The starting design was an 87-residue helical minibinder, modelled against a Sel1 repeat family protein from Burkholderiaceae.

Target: MNTSDSEILLKAEDALNSGNTRKAIKLLRPLIEKSDPAALFLYAHFSIPASETEVEFDERRIGILRSLNDLGYAPGVYELGICYEIGDLVERDQILSSALYKKAAELGYSKAKLRYGLDLYYGSNGIKTDETLGLAFIKQAADDNVEGAETQWNELKGT

Starting design: MKLLKKVKKQVKEVIDENPDDVDVVKPKLIELIESIVDEIFDDDDDDDDDDDDVSPRGSRRSKRLKDLYLEFKLLVFQAFNKFRKKK

In silico complex, binder last:
């Protein structure tokens, strides 16, 4: 029986958690070469300094996040949204950021439900305020146990 | 931190200047949130260096900026919600 892609991803995560980035790269390479979204996502978050400069890593990271957005991989869509919200790696674009949070939330990414819900509730990042829809997204994030979401839900639900 | 104290002061100033007008306070606080990004980038440093951290400096910076921006954004939202509830 061939080792499943899921087993390779778990071993790569274990290697990263142990600080062994060279083992993680070796495990991930076959999956990266076939554009596996989970492997690409892991690869966006580490490098070996002797292998690339920080500029080269930043360019690789944003390139991967854009590919994950094209593939519809929700964690990558969400993280690209954060990059646009603060202008990290890209020129700041708050409207695009909210659209990416919406996309990630619709793909089922619970952290994005909180971010998009707050933008709707308060009208931040250039989107039109919709408190009812915002509360609904915040409630979903709270039900999904997103950190801080229950506090936000309890604070806002009676307004 | 000095930036956190500055943000708290700016929030208070917006509210104190417009103590009864939710429609004026809200957009001013949104503008404050939008302006924090420039200050976070200017205040970037290596205070949290760890000898065992194998992450590239750019990745640690990105994570720190993300977390700090979210912290300030929620602080501003909380202040606005308290202001609105008093009305």
């Amino acid at each position: 029986m061939n080792t499943s892609d899921s087993e390779i991803l778990l071993k790569a995560e274990d290697a990263l958690n142990s600080g062994n980035t060279r083992k993680a790269i070796k495990l991930l390479r076959p999956l990266i070469e076939k554009s596996d979204p989970a492997a690409l996502f892991l690869y966006a978050h580490f490098s070996i300094p002797a292998s690339e400069t920080e500029v080269e890593f930043d360019e690789r990271r944003i390139g991967i996040l854009r590919s994950l957005n094209d593939l519809g991989y929700a964690p990558g869509v969400y993280e690209l949204g954060i990059c646009y919200e603060i202008g990290d790696l890209v020129e700041r674009d708050q409207i695009l950021s909210s659209a990416l949070y919406k996309k990630a939330a619709e793909l089922g990414y619970s952290k994005a439900k909180l971010r998009y819900g707050l933008d709707l509730y308060y009208g931040s990042n250039g989107i039109k305020t919709d408190e009812t829809l915002g509360l609904a997204f915040i409630k979903q994030a709270a039900d999904d146990n997103v950190e801080g979401a229950e506090t936000q839900w309890n604070e806002l639900k009676g307004t | 931190m000095k930036l956190l104290k500055k943000v708290k002061k700016q929030v208070k100033e917006v509210i104190d200047e417009n103590p009864d007008d939710v429609d004026v306070v809200k957009p001013k606080l949104i503008e404050l949130i939008e302006s924090i990004v420039d200050e976070i980038f200017d205040d970037d440093d290596d205070d949290d260096d760890d000898d065992d951290d194998v992450s590239p400096r750019g990745s640690r910076r990105s994570k720190r900026l993300k977390d700090l921006y979210l912290e300030f954004k929620l602080l501003v939202f909380q202040a606005f919600n308290k202001f609105r509830k008093k009305k």

The binder's third helix made most of the contacts. Near its beginning, S62 hydrogen-bonded to target R61 and D88. Further along, Y69 lay against target E85 and I86, K73 formed salt bridges with target E85 and D119, and F77 and F80 met target Y122. The second helix added contacts through K26, E34 and V37. All structures here were generated by computer, and all binding effects were predicted from them rather than measured.

## Candidate 1: V37I and Q78G

What happened to predicted binding with V37I and Q78G was that it stayed put. Isoleucine, one carbon larger than valine, touched the same target residues, I86 and R92. Binder position 78 had no steady target contact before or after. The starting design remained the current lead.

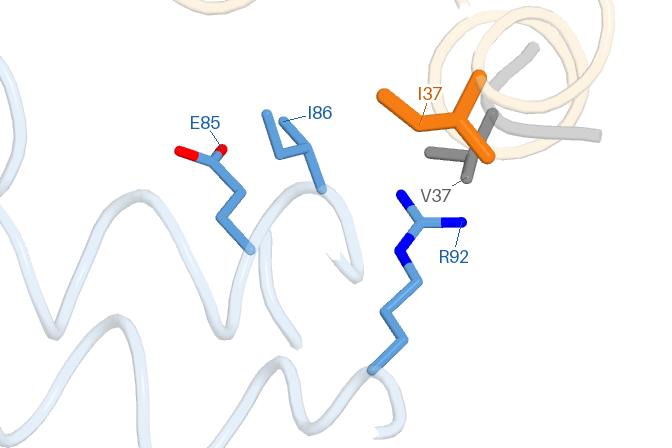
V37I beside target E85, I86 and R92, with the old side chain gray, the new one orange and target residues blue. Throughout, dashed lines are the polar contacts of just the one model drawn; the text goes by what most predictions agree on, which may be fewer bonds.

## Candidate 2: E34S and S59F

The computed guess was that E34S with S59F strengthened binding. In helix 2, S34 kept the backbone hydrogen bond to target R92 and hydrogen-bonded to Q94, which glutamate had only rested against. In helix 3, S59 had touched just target F57, whereas phenylalanine also reached H45 and R61. Either the new bond or the ring's broader packing could explain the gain. Both edits were carried forward.

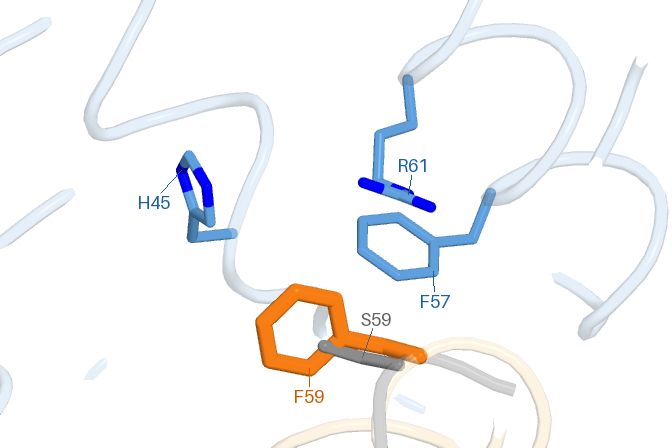
S59F with target H45, F57 and R61.

## Candidate 3: V54P and P56L

The V54P and P56L variant's predicted affinity stayed roughly level with the current lead. At the start of helix 3, position 54 moved from target G19 and T21 to P49, and position 56 from target S47 and F57 to F46. Binder S55 gained a backbone hydrogen bond with target S47, but binder F59 lost target F57. These exchanges may have cancelled out, and neither edit was kept.

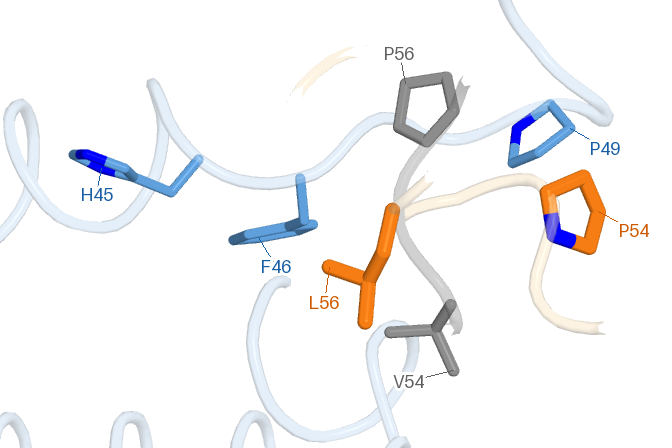
P56L and V54P near target H45, F46 and P49, with the old binder laid onto the new pose.

## Candidate 4: S62K

With S62K in place, modelled binding was weaker than for the current lead. Serine had hydrogen-bonded to both target R61 and D88, while lysine made only a salt bridge with D88. A small hydroxyl probably suits this oppositely charged pair better than a long cation, which the arginine would repel. Serine stayed.

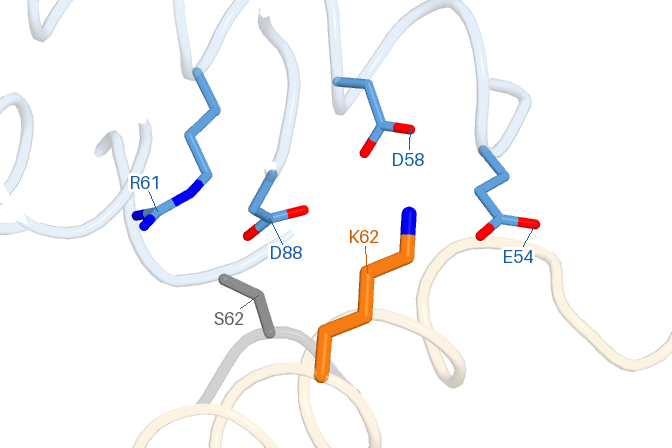
S62K among target E54, D58, R61 and D88.

## Candidate 5: V37Q and Y69K

The bottom line on V37Q with Y69K was far poorer predicted binding. V37 had packed against target I86 and R92, while Y69 had covered target E85 and I86 and hydrogen-bonded to R92. The variant could not be placed reliably, so its contacts were unknown. Losing hydrophobic cover around I86 is a plausible cause, though the two edits could not be separated. Both were dropped.

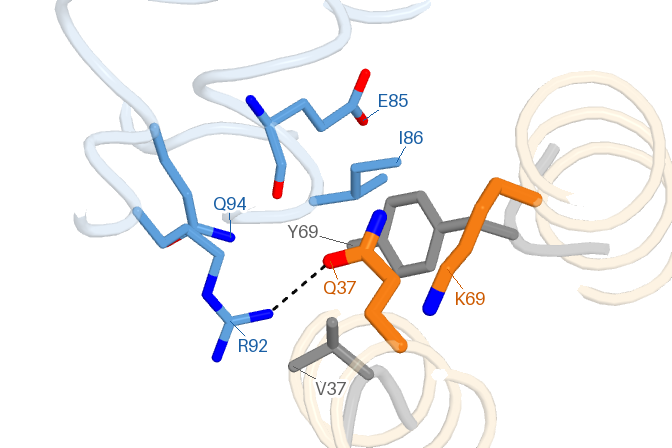
Y69K and V37Q near target E85, I86, R92 and Q94.

## Candidate 6: F41L and K85Y

The computed effect of F41L and K85Y on binding, judged against the current lead, was a large reduction. Position 41 in helix 2 only grazed the target with either side chain. Near the end of helix 3, K85 had hydrogen-bonded to the backbone of target E155, whereas tyrosine bonded to and lay against target T159. Removing a positive charge near E155 may have hurt, but the contacts do not explain so large a drop. Neither edit was kept.

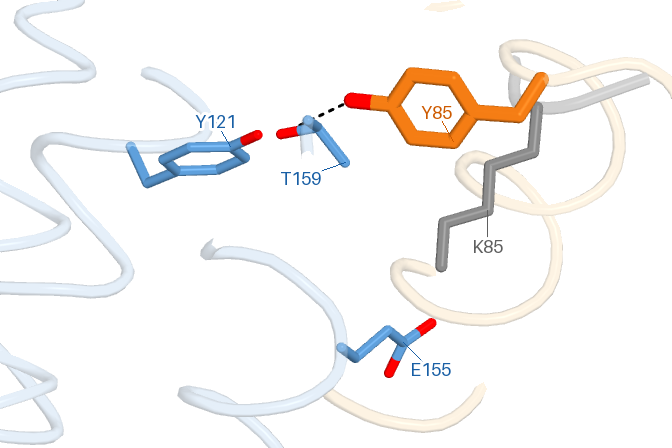
K85Y with target Y121, E155 and T159.

## Candidate 7: S62N and Q78L

With S62N and Q78L, predicted binding went down sharply. S62 had linked target R61 and D88, while Q78 had only brushed target E155. No dependable bound arrangement emerged for the variant. Given the S62K result, asparagine may have been a poor fit for serine's niche, although a cost from leucine cannot be excluded. The current lead stood.

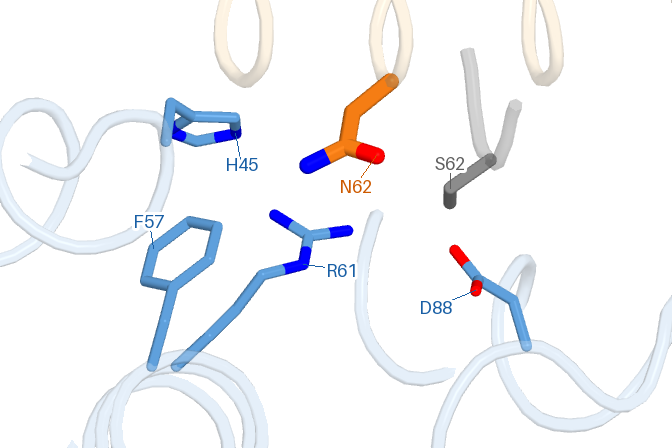
S62N beside target H45, F57, R61 and D88.

## Candidate 8: Y69E

The Y69E variant's expected affinity sank far below that of the current lead, and the edit was discarded. Its position on the target was uncertain, but this single edit isolated the tyrosine. Glutamate removed the ring that had covered target E85 and I86, and would put a negative charge beside E85. Any attraction to target R92, tyrosine's hydrogen-bond partner, apparently could not compensate.

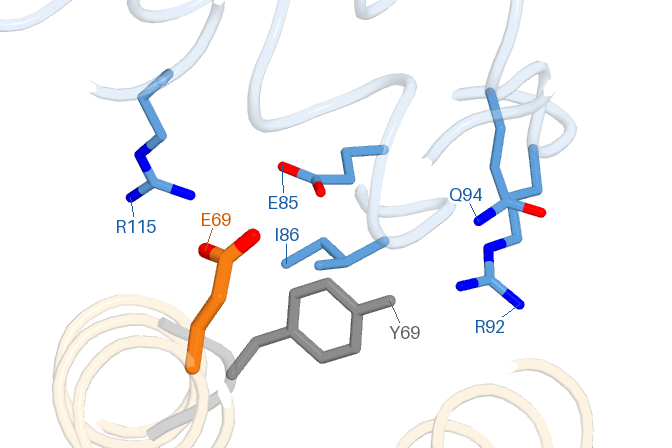
Y69E laid onto the earlier design's pose, with target E85, I86, R92, Q94 and R115.

## Candidate 9: P56L and L65N

With P56L and L65N in place, predicted binding was stronger than for the current lead. L56 kept proline's contact with target F57 but not S47, and position 65 still only skimmed target I86. Elsewhere, binder R61 gained a salt bridge with target E54, while binder F77 lost target L118. The salt bridge may reflect a helpful shift of helix 3, but neither edit can be credited alone. Both entered the current lead.

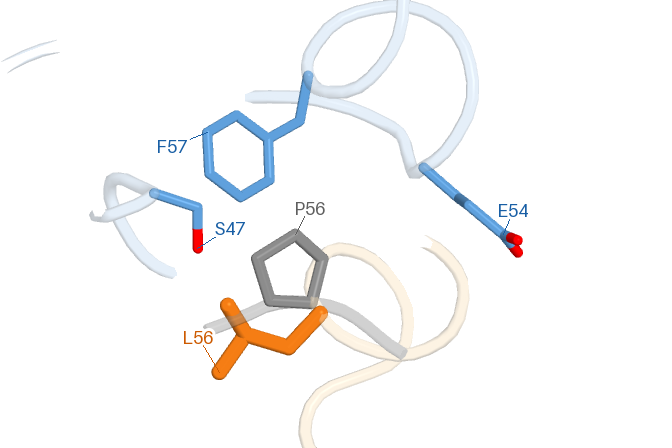
P56L with target S47, E54 and F57.

## Candidate 10: K26I and R57P

For K26I with R57P, the bottom line was much poorer computed binding. K26 in helix 2 had lain against target Y122 and hydrogen-bonded to its backbone and to target T129. R57 had scarcely reached target E54. The variant had no trustworthy pose, but isoleucine cannot make lysine's side-chain hydrogen bonds, and proline could distort helix 3. Either might account for the loss, and both were dropped.

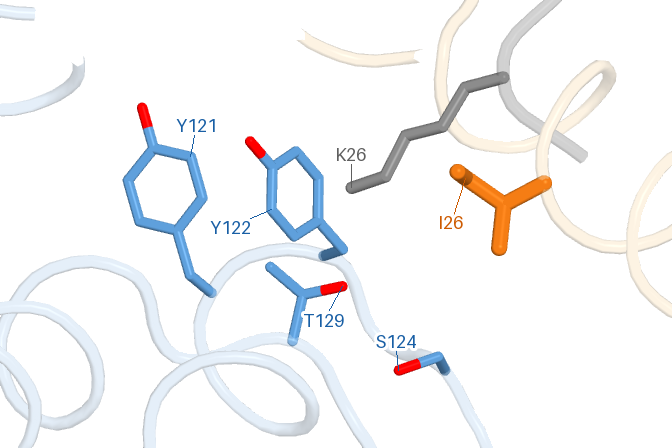
K26I laid onto the earlier design's pose, with target Y121, Y122, S124 and T129.

## Candidate 11: D53L and L56S

Judged against the current lead, the predicted effect of D53L and L56S was neutral. In the binder's loop, position 53 lost its faint contact with target P49 and A50. S56 only brushed target S47 and F57, where leucine had packed against F57. Binder R61 also lost its salt bridge to target E54, a reason not to lean too hard on that bridge as an explanation. Neither edit was retained.

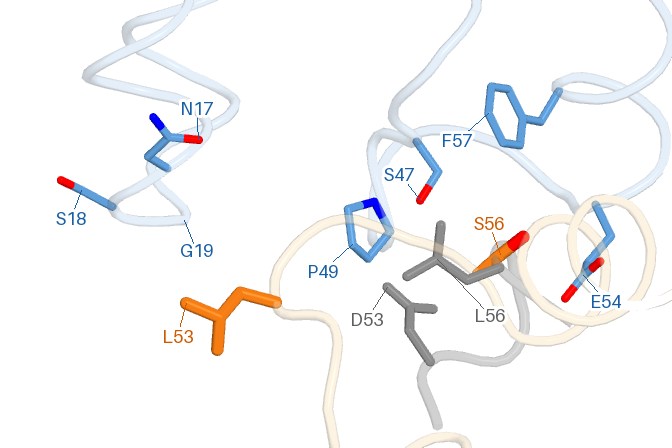
L56S and D53L with target N17, S18, G19, S47, P49, E54 and F57.

## Candidate 12: S55M and F77Y

What happened with S55M and F77Y was that modelled binding went down. Methionine extended position 55's packing from target E52 to P49 and T53. Y77 kept target Y122 and S124, added L118 and hydrogen-bonded to S124. However, binder R61 lost its bridge to target E54, binder Y69 switched its hydrogen bond from target R92 to E85, and binder N81 stopped packing against target Y122. Those changes may have outweighed the local gains. Both edits were dropped.

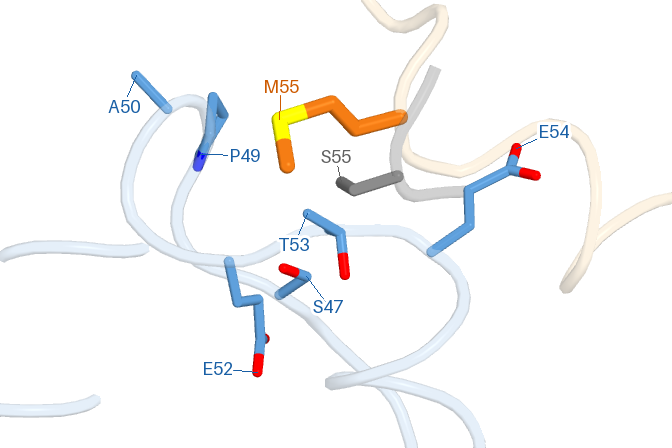
S55M among target S47, P49, A50, E52, T53 and E54.

## Candidate 13: Y69E

The computed guess for Y69E, now made on the newer lead, was that it greatly weakened binding. Tyrosine had still been contacting target E85, I86 and R92, and the glutamate variant again found no convincing placement. The edits at binder positions 56 and 65 had apparently not made the ring dispensable, so Y69 stayed.

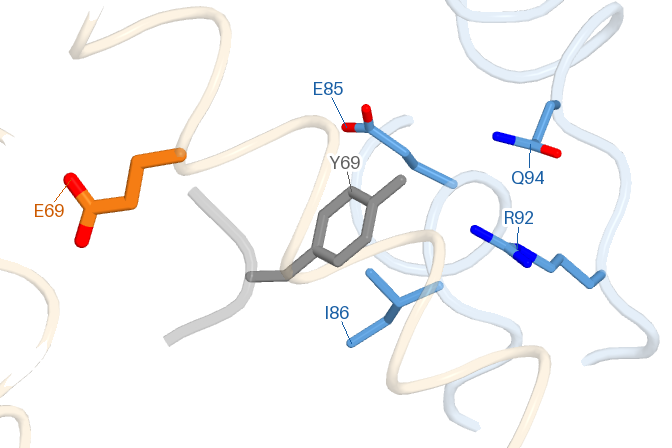
Y69E laid onto the earlier design's pose, with target E85, I86, R92 and Q94.

## Candidate 14: S34A and F77M

The S34A and F77M variant's predicted affinity fell far below the current lead's. Alanine kept the backbone hydrogen bond to target R92 but lost serine's side-chain bonds to R92 and Q94. M77 retained target Y122 and traded S124 for L118, while binder N81 lost its hydrogen bond to Y122. The missing hydroxyl, the missing ring or both could be responsible. Neither edit was kept.

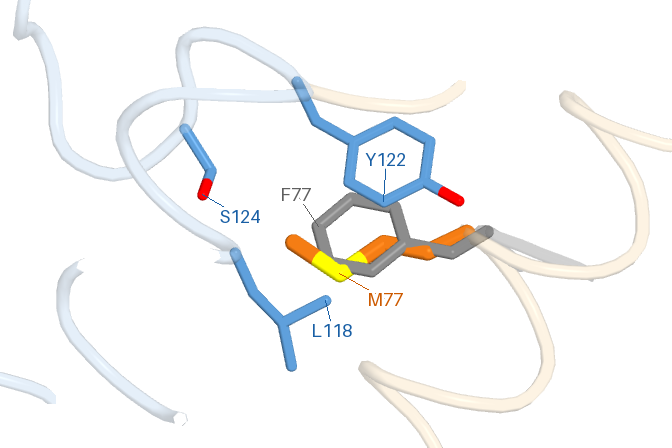
F77M beside target L118, Y122 and S124.

## Candidate 15: L56A

With L56A in place, binding was predicted to be stronger than for the current lead. Leucine had rested against target F57, which alanine hardly reached, so the contacts do not explain the gain. A compact, helix-favoring residue may simply suit this end of helix 3. The edit was kept.

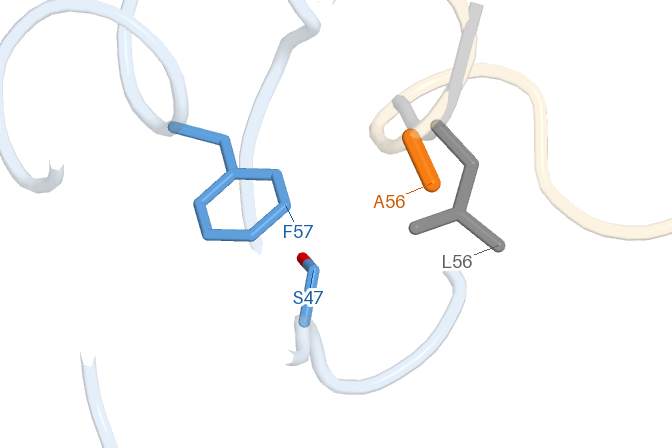
L56A with target S47 and F57.

## The resulting design

Candidate 15 was the best overall, with predicted binding far better than the start. It carried E34S, P56A, S59F and L65N.

Final design: MKLLKKVKKQVKEVIDENPDDVDVVKPKLIELISSIVDEIFDDDDDDDDDDDDVSARGFRRSKRNKDLYLEFKLLVFQAFNKFRKKK

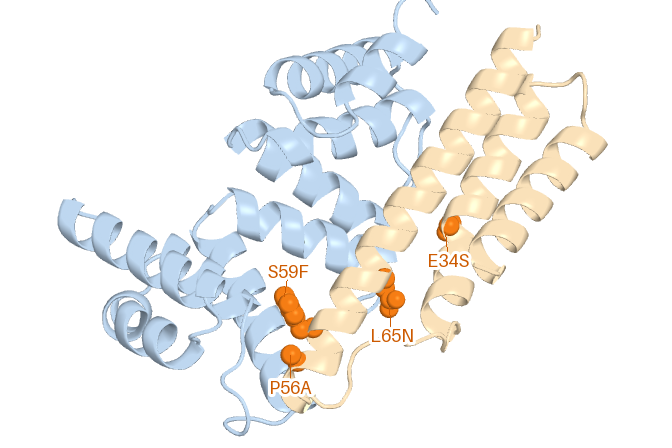
The whole final complex, with the target pale blue, the binder pale orange and side chains that differ from the start as orange spheres.

The predictions favored a long helix supported by a second, with tyrosine at binder position 69 covering target E85 and I86 and bonding to R92, and a small serine at 62 linking target R61 and D88. Single edits supported both choices, as well as alanine over leucine at 56. Paired edits suggested, less directly, serine at 34 for target R92 and Q94, phenylalanine at 59 for target H45, F57 and R61, phenylalanine at 77 for target Y122, and lysines at 26 and 85 for target Y122 and E155. Binder K73's salt bridges to target E85 and D119, and F80's packing against target Y122, persisted but were never tested.

The clearest things to avoid were an acid at binder position 69 and a long cation at 62. Extra contact from larger side chains did not reliably help. The predictions favored keeping hydrophobic cover over target I86 and Y122, with short hydrogen-bonding side chains beside target R61 and R92.